# Mutation by mutation: a nanobody on a halobacterial output domain

The target is a Halobacterial output domain-containing protein, and the stretch used here may be only one domain of it.

Target sequence: MSDGPGRSRDATPISVALPEAVAAAKGVDVLSLPPLSTEVDLEALDDLVESSGDELRISFDIRGLRIEVAGDGSVRVE

The binder is a nanobody of 114 residues, numbered here sequentially along the chain.

Starting nanobody: QVQLQESGGGLVQAGGSLRLSCAASGSSFSDAPMGWYRQAPGKQREFVAISLRKNVVYAGSVKGRFTISRDNAKNTVYLQMNSLEPEDTAVYYCNVNEYDDDYWGQGTQVTVSA

Structure prediction before any mutation:
């Protein structure tokens, strides 16, 4: 249905990838990270990335980190 | 029942600034995603910026130039647009997404002349 644009089903949802990236940047285990869902609507973020084309690039700040997310679902912490 | 009213669009020279406002009525949205999309002639509507709870998210093309803010007491979201470029010319739409409901404003035209 929504998977016709060629995006791989192997891509990790942002709701999973973002906490892992933030935890890695802070040097902590992801299970020790206070939930990000209180600061950002992770479901809405997943929906935004999933509904967008491969050219999407988004940026935001969370927990003192600059986050960039590409349309392929990749997460970069600066 | 839910109505979104955009304002603040207009004609501006490149390098200029505009501030868009979107007031929601008919319901109160304190935690719902609220944001801005735009559609240039002949193009698909594209994401600009969105307020997601206590965080804000931007399209890369507007990062550093646009700022979204939210006033829950006024049920209003704002988009401050600085350093405008001709490619920012579009109709800007306010959007509120609450559960299964997607609400859109009528749009406000922003035209940036070279």
């Amino acid at each position: 249905m929504s998977d016709g644009p060629g995006r791989s089903r192997d891509a990790t949802p942002i709701s999973v990838a973002l906490p892992e990236a933030v935890a890695a940047a802070k040097g902590v285990d992801v299970l020790s990270l206070p939930p990000l869902s209180t600061e950002v609507d992770l479901e809405a973020l997943d929906d935004l990335v999933e509904s967008s084309g491969d050219e999407l690039r988004i940026s935001f700040d969370i927990r003192g980190l600059r986050i960039e997310v590409a349309g392929d679902g990749s997460v970069r912490v600066e | 029942q839910v109505q979104l009213q955009e304002s603040g669009g207009g004609l501006v020279q490149a390098g200029g600034s505009l501030r868009l406002s979107c007031a929601a009525s008919g319901s109160s949205f304190s935690d719902a995603p609220m944001g801005w999309y735009r559609q240039a002639p002949g193009k698909q509507r594209e994401f600009v910026a969105i307020s997601l709870r206590k965080n804000v998210v931007y399209a890369g093309s507007v990062k550093g130039r646009f700022t979204i803010s939210r006033d829950n007491a006024k049920n209003t979201v704002y988009l401050q647009m600085n350093s405008l470029e001709p490619e920012d010319t579009a109709v800007y739409y306010c959007n509120v997404n609450e559960y299964d409901d997607d609400y859109w404003g009528q749009g406000t035209q922003v035209t940036v002349s070279a």

Structures and outcomes alike are computed, not measured, so read every effect on binding as a prediction drawn from models.

The site combines helix, loop and strand. Target residues A44, L45 and L48 offer a greasy helical patch, V40 and D41 form a loop beside it, and I58, S59 and F60 lie on a strand. Acidic side chains, E39 and D41 among them, dot the surface. The starting nanobody meets this mostly with CDR2: L52 sits against V40, D41, A44 and L45, V57 covers I58 and F60, and the backbones of K54, N55 and Y58 hydrogen-bond to the target. P33 in CDR1 rests on A44, while framework residue F47 covers L48, L56 and I58.

## L52H/Y58D

What if two CDR2 contacts become more polar? L52 is buried against V40, D41, A44 and L45 of the target, and Y58 pairs through its backbone with S59. L52H brings in a ring that can hydrogen-bond; Y58D brings in a negative charge.

The calculation sees no real difference, and the working design stays as it was. The nanobody does settle in a different pose, where H52 touches L48 and D58 has no lasting contact. With the whole binder shifted, the result says little about either position alone.

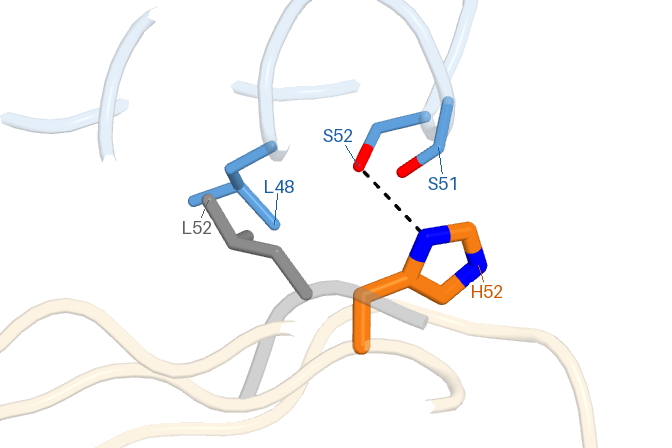
L52H beside target residues L48, S51 and S52, with the old side chain gray, the new one orange and the target's residues blue. Each close-up shows one of several predicted models, with close polar atoms joined by dashes; a bond that most other predictions lack is treated as absent in the text.

## R53N/Y58V

Can CDR2 manage with smaller side chains? R53 hydrogen-bonds to the backbone of S37 and lies along V40 and D41. R53N keeps polarity but drops the charge and much of the length, while Y58V removes an aromatic ring beside S59.

This candidate is a poorer predicted binder, so neither mutation is kept. The model gives no trustworthy placement for it, which leaves no new contacts to read. Losing arginine's reach may contribute, but the pair can't be separated.

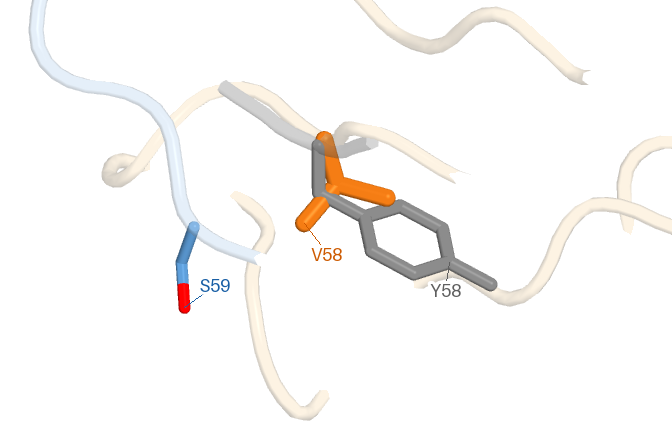
Y58V beside target residue S59.

## P33A/Y58I

Does the edge of the site need proline? P33 rests on A44 of the target, and P33A trims that contact. Y58I replaces the tyrosine whose backbone pairs with S59 with a greasy, non-aromatic residue.

The pair is expected to hurt, and the working design is unchanged. Again the modelled placement is too uncertain to interpret. Alanine offers less surface to A44 than proline does, a plausible but unproven part of the loss.

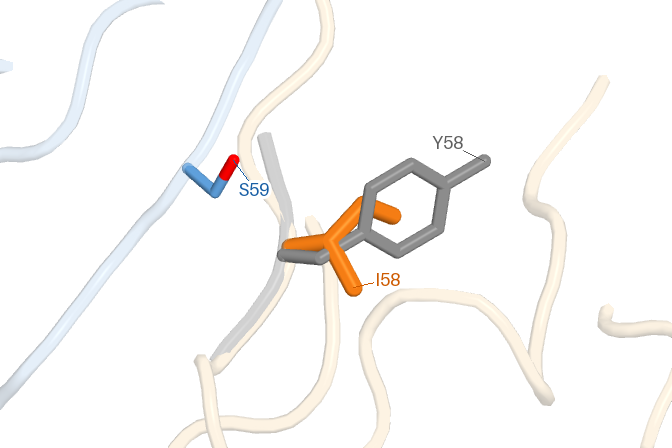
Y58I beside target residue S59.

## V57I/Y58M

Would more grease over the strand help? V57 covers I58 and F60, and V57I adds one carbon there. Next door, Y58M swaps the ring for a flexible chain.

By the score, the double mutant is inferior, and it is set aside. No reliable pose comes with it, so the contacts explain nothing. Whether the extra carbon or the missing ring matters more is open.

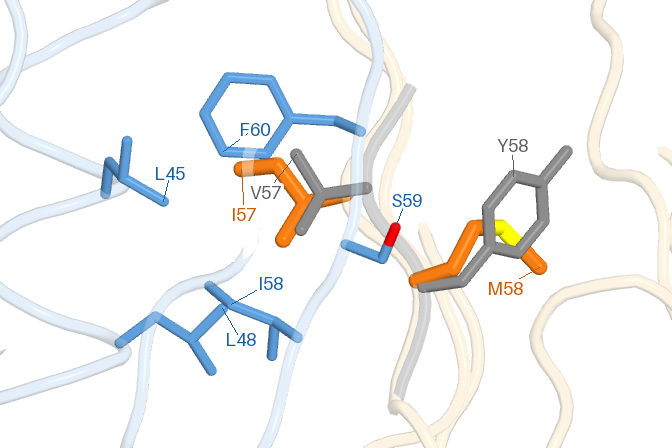
V57I and Y58M beside target residues L45, L48, I58, S59 and F60.

## V56T

What does a single polar swap do at the rim of CDR2? V56 only grazes F60 of the target. V56T keeps nearly the same size and adds a hydroxyl.

The calculation favors it, and T56 joins the working design. The new side chain still makes only light contact, now with S59 as well as F60. One possible reason is that threonine is more at ease than valine where little is buried, but the contacts barely account for the gain.

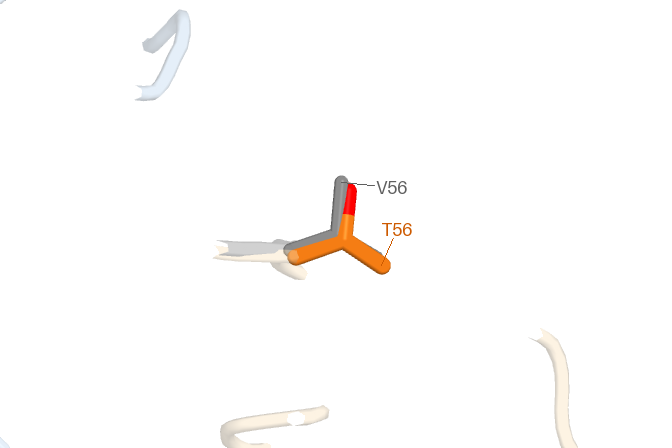
V56T, with no target residue close enough to be drawn.

## V57I

What does the extra carbon at position 57 do without a partner mutation? V57 still sits against I58 and F60 in the working design, and V57I is the only change.

The answer is a large predicted loss, and valine stays. There is no dependable pose to show where I57 would go. Since the two residues are equally greasy, size is the likelier problem: the space over the strand may have no room for more.

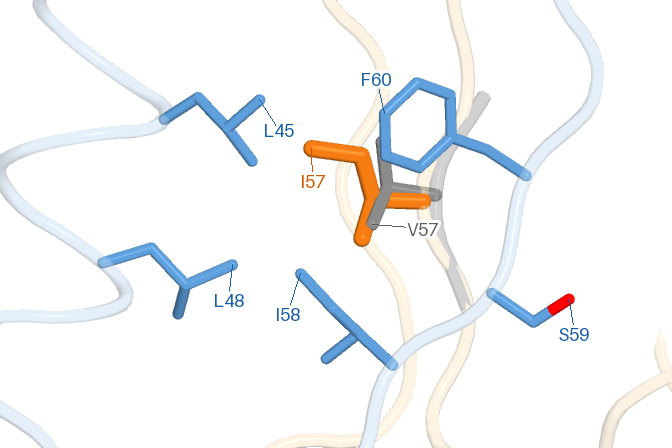
V57I beside target residues L45, L48, I58, S59 and F60.

## K54S/A59L

Can one CDR2 position shrink while another grows? K54 pairs through its backbone with E39 and lies against that residue. A59 lightly touches R57 and I58. K54S removes a long charged chain, and A59L adds a bulky greasy one.

The calculation strongly disfavors this candidate, and both mutations are dropped. The modelled arrangement isn't one to trust. Serine gives up a positive charge near acidic E39, and leucine may crowd the strand; either could be at fault.

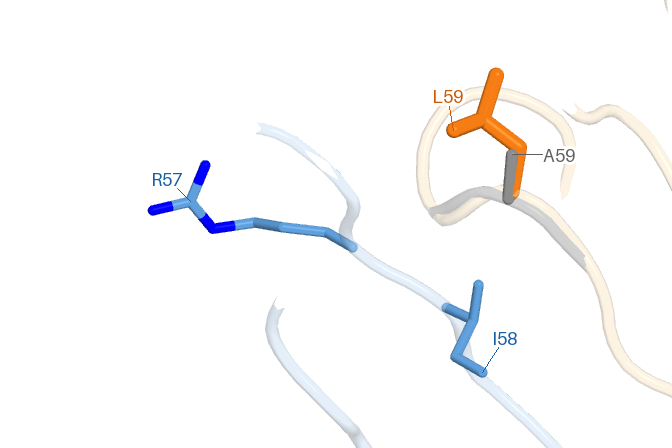
A59L beside target residues R57 and I58.

## K54T/N97R

What if the polar group at 54 is short, and a positive charge appears in CDR3? K54 again pairs with E39 through its backbone and rests on it. N97 has no lasting contact with the target. K54T and N97R change both.

This is a better predicted binder, and both mutations carry forward. T54 keeps the backbone pairing and adds a side-chain hydrogen bond to the backbone of E39. R97 just reaches D47, where opposite charges should attract. The gain belongs to the pair.

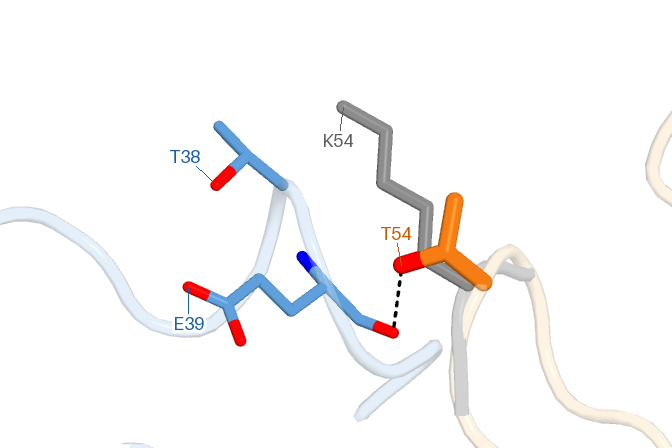
K54T beside target residues T38 and E39.

## T54I/Y58F

Are the hydroxyls at 54 and 58 needed? T54 bonds to E39's backbone through both its own backbone and its side chain, while Y58 pairs with S59 through its backbone. T54I and Y58F each remove a hydroxyl, though Y58F keeps the ring.

The predicted loss is large, and the working design keeps T54 and Y58. No confident set of contacts replaces the old ones. Isoleucine can't make threonine's side-chain hydrogen bond, a likely cost, but the share due to Y58F is unknown.

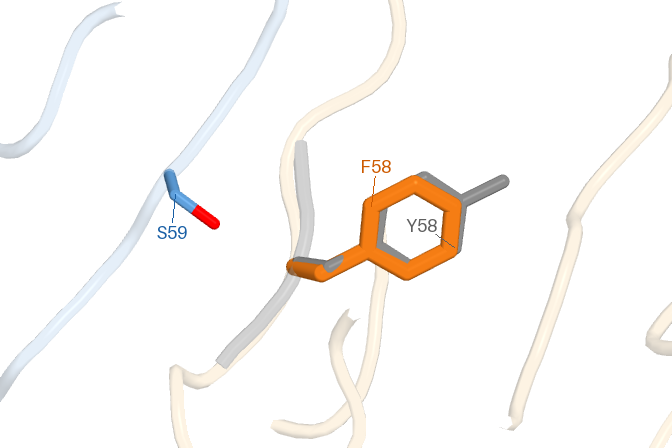
Y58F beside target residue S59.

## R53S

How much does the arginine at 53 contribute? In the working design it hydrogen-bonds to the backbone of S37, lies along V40 and D41, and forms a salt bridge with D41. R53S cuts it to a small polar stub.

Serine is expected to hurt here, and R53 remains. S53 makes no lasting contact with the target. This is a single mutation, so the loss can be tied to position 53: serine is probably too short to replace what arginine covered.

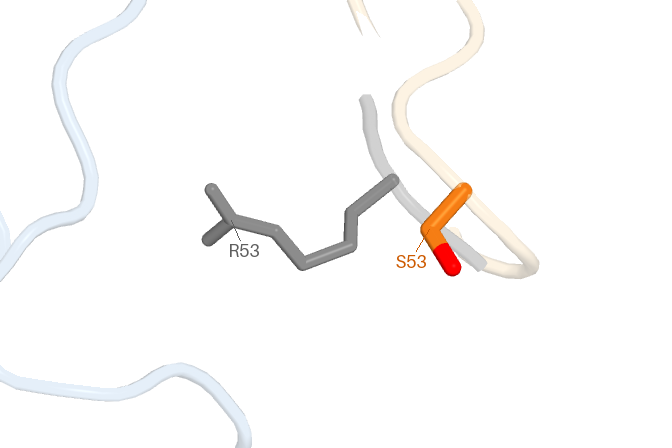
R53S, with no target residue close enough to be drawn.

## R53L/N55T

Could grease do the job of charge at 53? R53 has the contacts just described. N55 pairs with E39 through its backbone, touches V40, and hydrogen-bonds to the backbone of D61 through its side chain. R53L gives up the charge; N55T swaps one small polar residue for another.

The score puts this candidate far ahead, and both mutations are adopted. L53 lies against E39, V40 and D41. T55 keeps the backbone pairing, trades the D61 bond for one to E39's backbone, and reaches F60 as well as V40. The likely benefit is better greasy contact around V40, though the two changes share the credit.

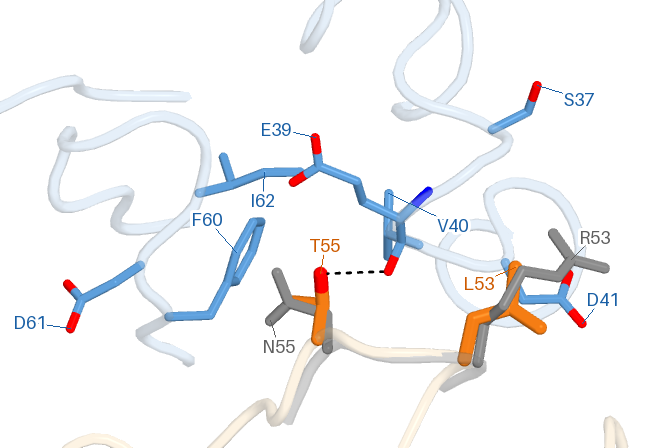
R53L and N55T beside target residues S37, E39, V40, D41, F60, D61 and I62.

## L53V

Will any greasy residue do at 53? L53 covers E39, V40 and D41, and L53V makes it one carbon smaller.

Valine proves inferior by the score, so leucine stays. V53 touches the same three target residues, so a list of contacts can't explain the drop. A smaller side chain probably fills the space less fully.

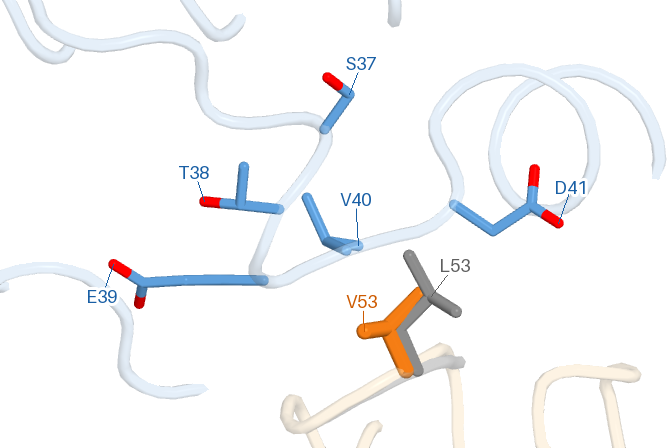
L53V beside target residues S37, T38, E39, V40 and D41.

## E98I/D102K

What happens when CDR3 sheds its negative charges? Neither E98 nor D102 has a lasting contact with the target. E98I makes one greasy, and D102K reverses the other's charge.

The calculation prefers the new pair, and both enter the working design. K102 forms a salt bridge with D47, and R97 now hydrogen-bonds to the backbone of E43. I98 still touches nothing steadily. Less negative charge facing an acidic patch is a sensible explanation, but the mutations weren't separated.

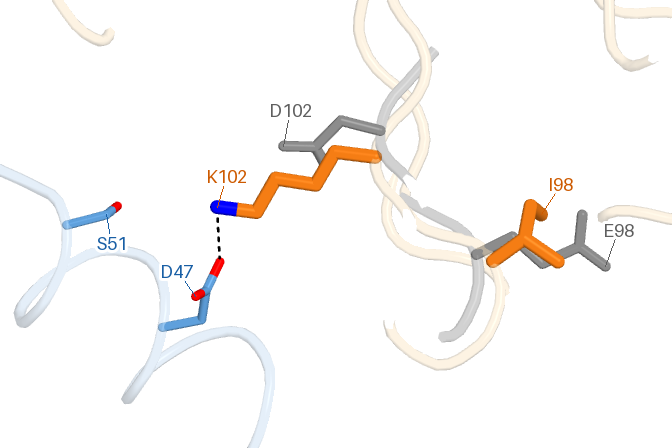
D102K and E98I beside target residues D47 and S51.

## P33A/T54N

Can alanine replace proline now, with asparagine at 54? P33 rests on A44, and T54 bonds to E39's backbone through backbone and side chain alike. P33A shrinks the first; T54N offers a different polar group.

It is a poorer predicted binder, and P33 and T54 are retained. A33 only grazes A44. N54 keeps the backbone pairing, but its side chain bonds to the backbone of T38 instead of E39. R97 gains contact with A44, evidently not enough to compensate. The weaker touch at 33 may matter, but so may the rearrangement at 54.

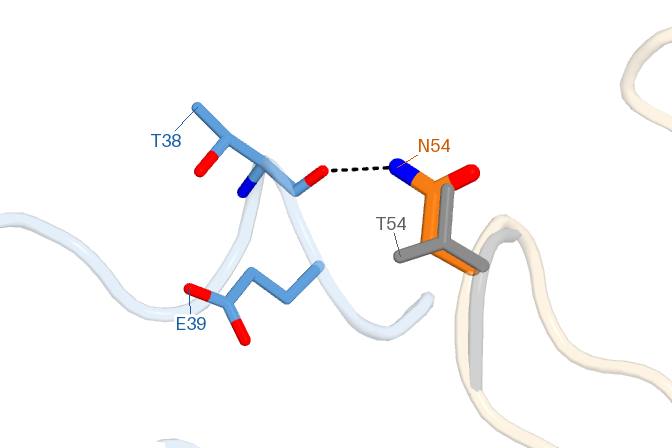
T54N beside target residues T38 and E39.

## L53I/A59V

Does the shape of the grease matter at 53 and 59? L53 covers E39, V40 and D41, while A59 lightly touches R57 and I58. L53I keeps the size but moves the branch; A59V adds bulk.

Nothing separates this candidate from the working design by the score, and the latter stands. I53 adds T38 to its contacts, V59 touches what alanine did, and R97 leans on E43. Isoleucine matches leucine in size and greasiness, which may be why the swap costs little.

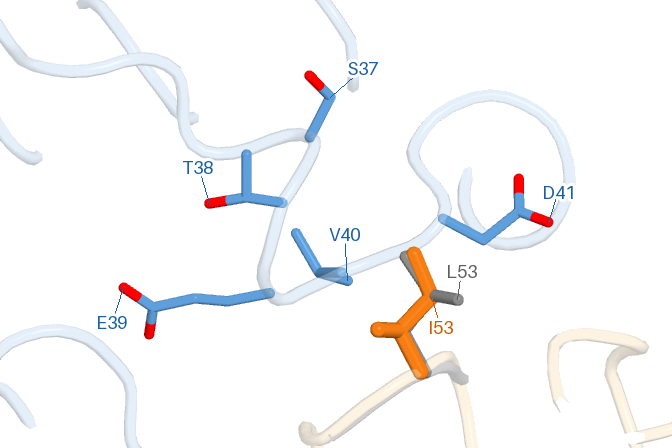
L53I beside target residues S37, T38, E39, V40 and D41.

## A59I

Is there room for a still larger side chain at 59? A59 makes only light contact with R57 and I58, and A59I is tested alone.

The result is another tie, so alanine stays. I59 touches the same two residues just as lightly, while R97 loses its hydrogen bond to E43's backbone. The added grease seems to find little extra surface to cover.

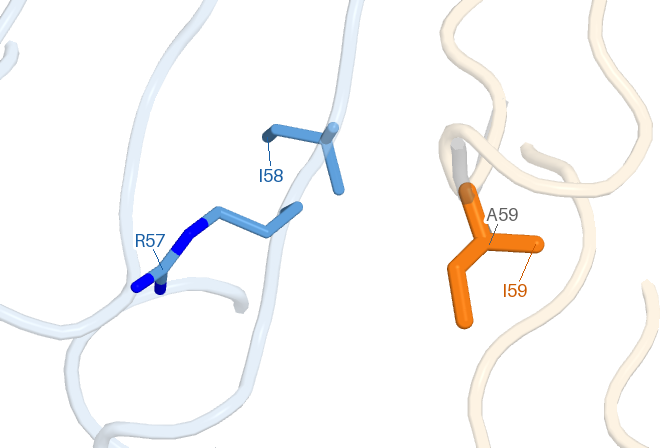
A59I beside target residues R57 and I58.

## L52F/L53N

What if the two neighboring leucines change together? L52 is buried against V40, D41, A44 and L45, and L53 against E39, V40 and D41. L52F brings a larger aromatic ring, and L53N a polar side chain.

The calculation rejects the pair by a wide margin, and both leucines stay. F52 no longer reaches L45. N53 hydrogen-bonds to the backbone of T38 but gives up leucine's packing, and T54 loses its backbone pairing with E39. P33 and R97 pick up contacts, including a salt bridge from R97 to D47, without rescuing the score. Polarity at 53 probably costs greasy contact, but the ring at 52 may share the blame.

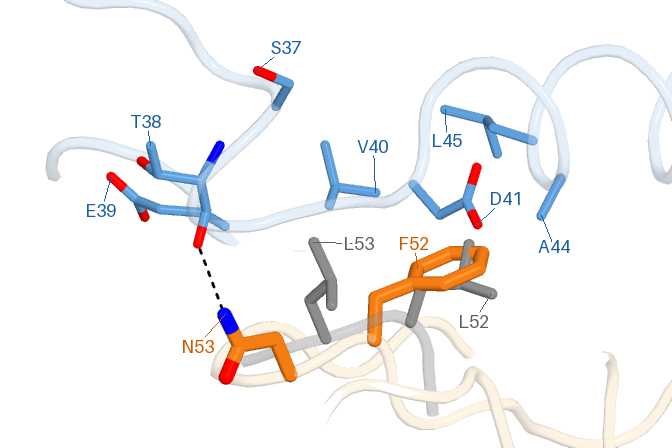
L52F and L53N beside target residues S37, T38, E39, V40, D41, A44 and L45.

## The final design

The best candidate is the working design with V56T, K54T/N97R, R53L/N55T and E98I/D102K. It is a far better predicted binder than the starting nanobody, and its modelled interface is confident.

Final nanobody: QVQLQESGGGLVQAGGSLRLSCAASGSSFSDAPMGWYRQAPGKQREFVAISLLTTTVYAGSVKGRFTISRDNAKNTVYLQMNSLEPEDTAVYYCNVRIYDDKYWGQGTQVTVSA

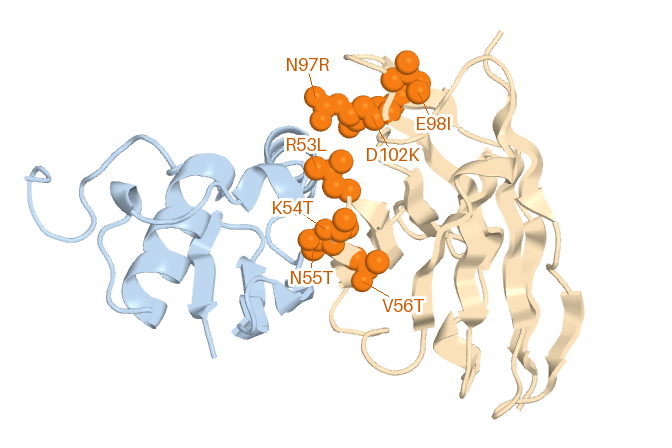
The whole final complex, with the target pale blue, the binder pale orange, and the side chains that differ from the start shown as orange spheres.

## What this target wants from a binder

The predictions favor a CDR2 with a greasy center and polar edges. Around V40, L52 and L53 carry the contact. Position 53 wants a side chain of leucine's size: valine and serine each lose alone, and isoleucine roughly ties alongside A59V. Position 57 wants valine, since isoleucine alone is costly.

At 54 and 55, threonine suits the backbone of E39, though both arrived with partner mutations. Y58 and P33 are best left alone, with the caution that neither was tested singly. Position 59 tolerates isoleucine without rewarding it.

In CDR3, positive charge at 97 and 102 fits the acidic surface near E43 and D47, again on evidence from pairs. What to avoid is extra bulk at 57, short or polar replacements at 53, and trust in contact counts alone: a candidate can gain contacts at the rim and still lose badly when the CDR2 core is disturbed.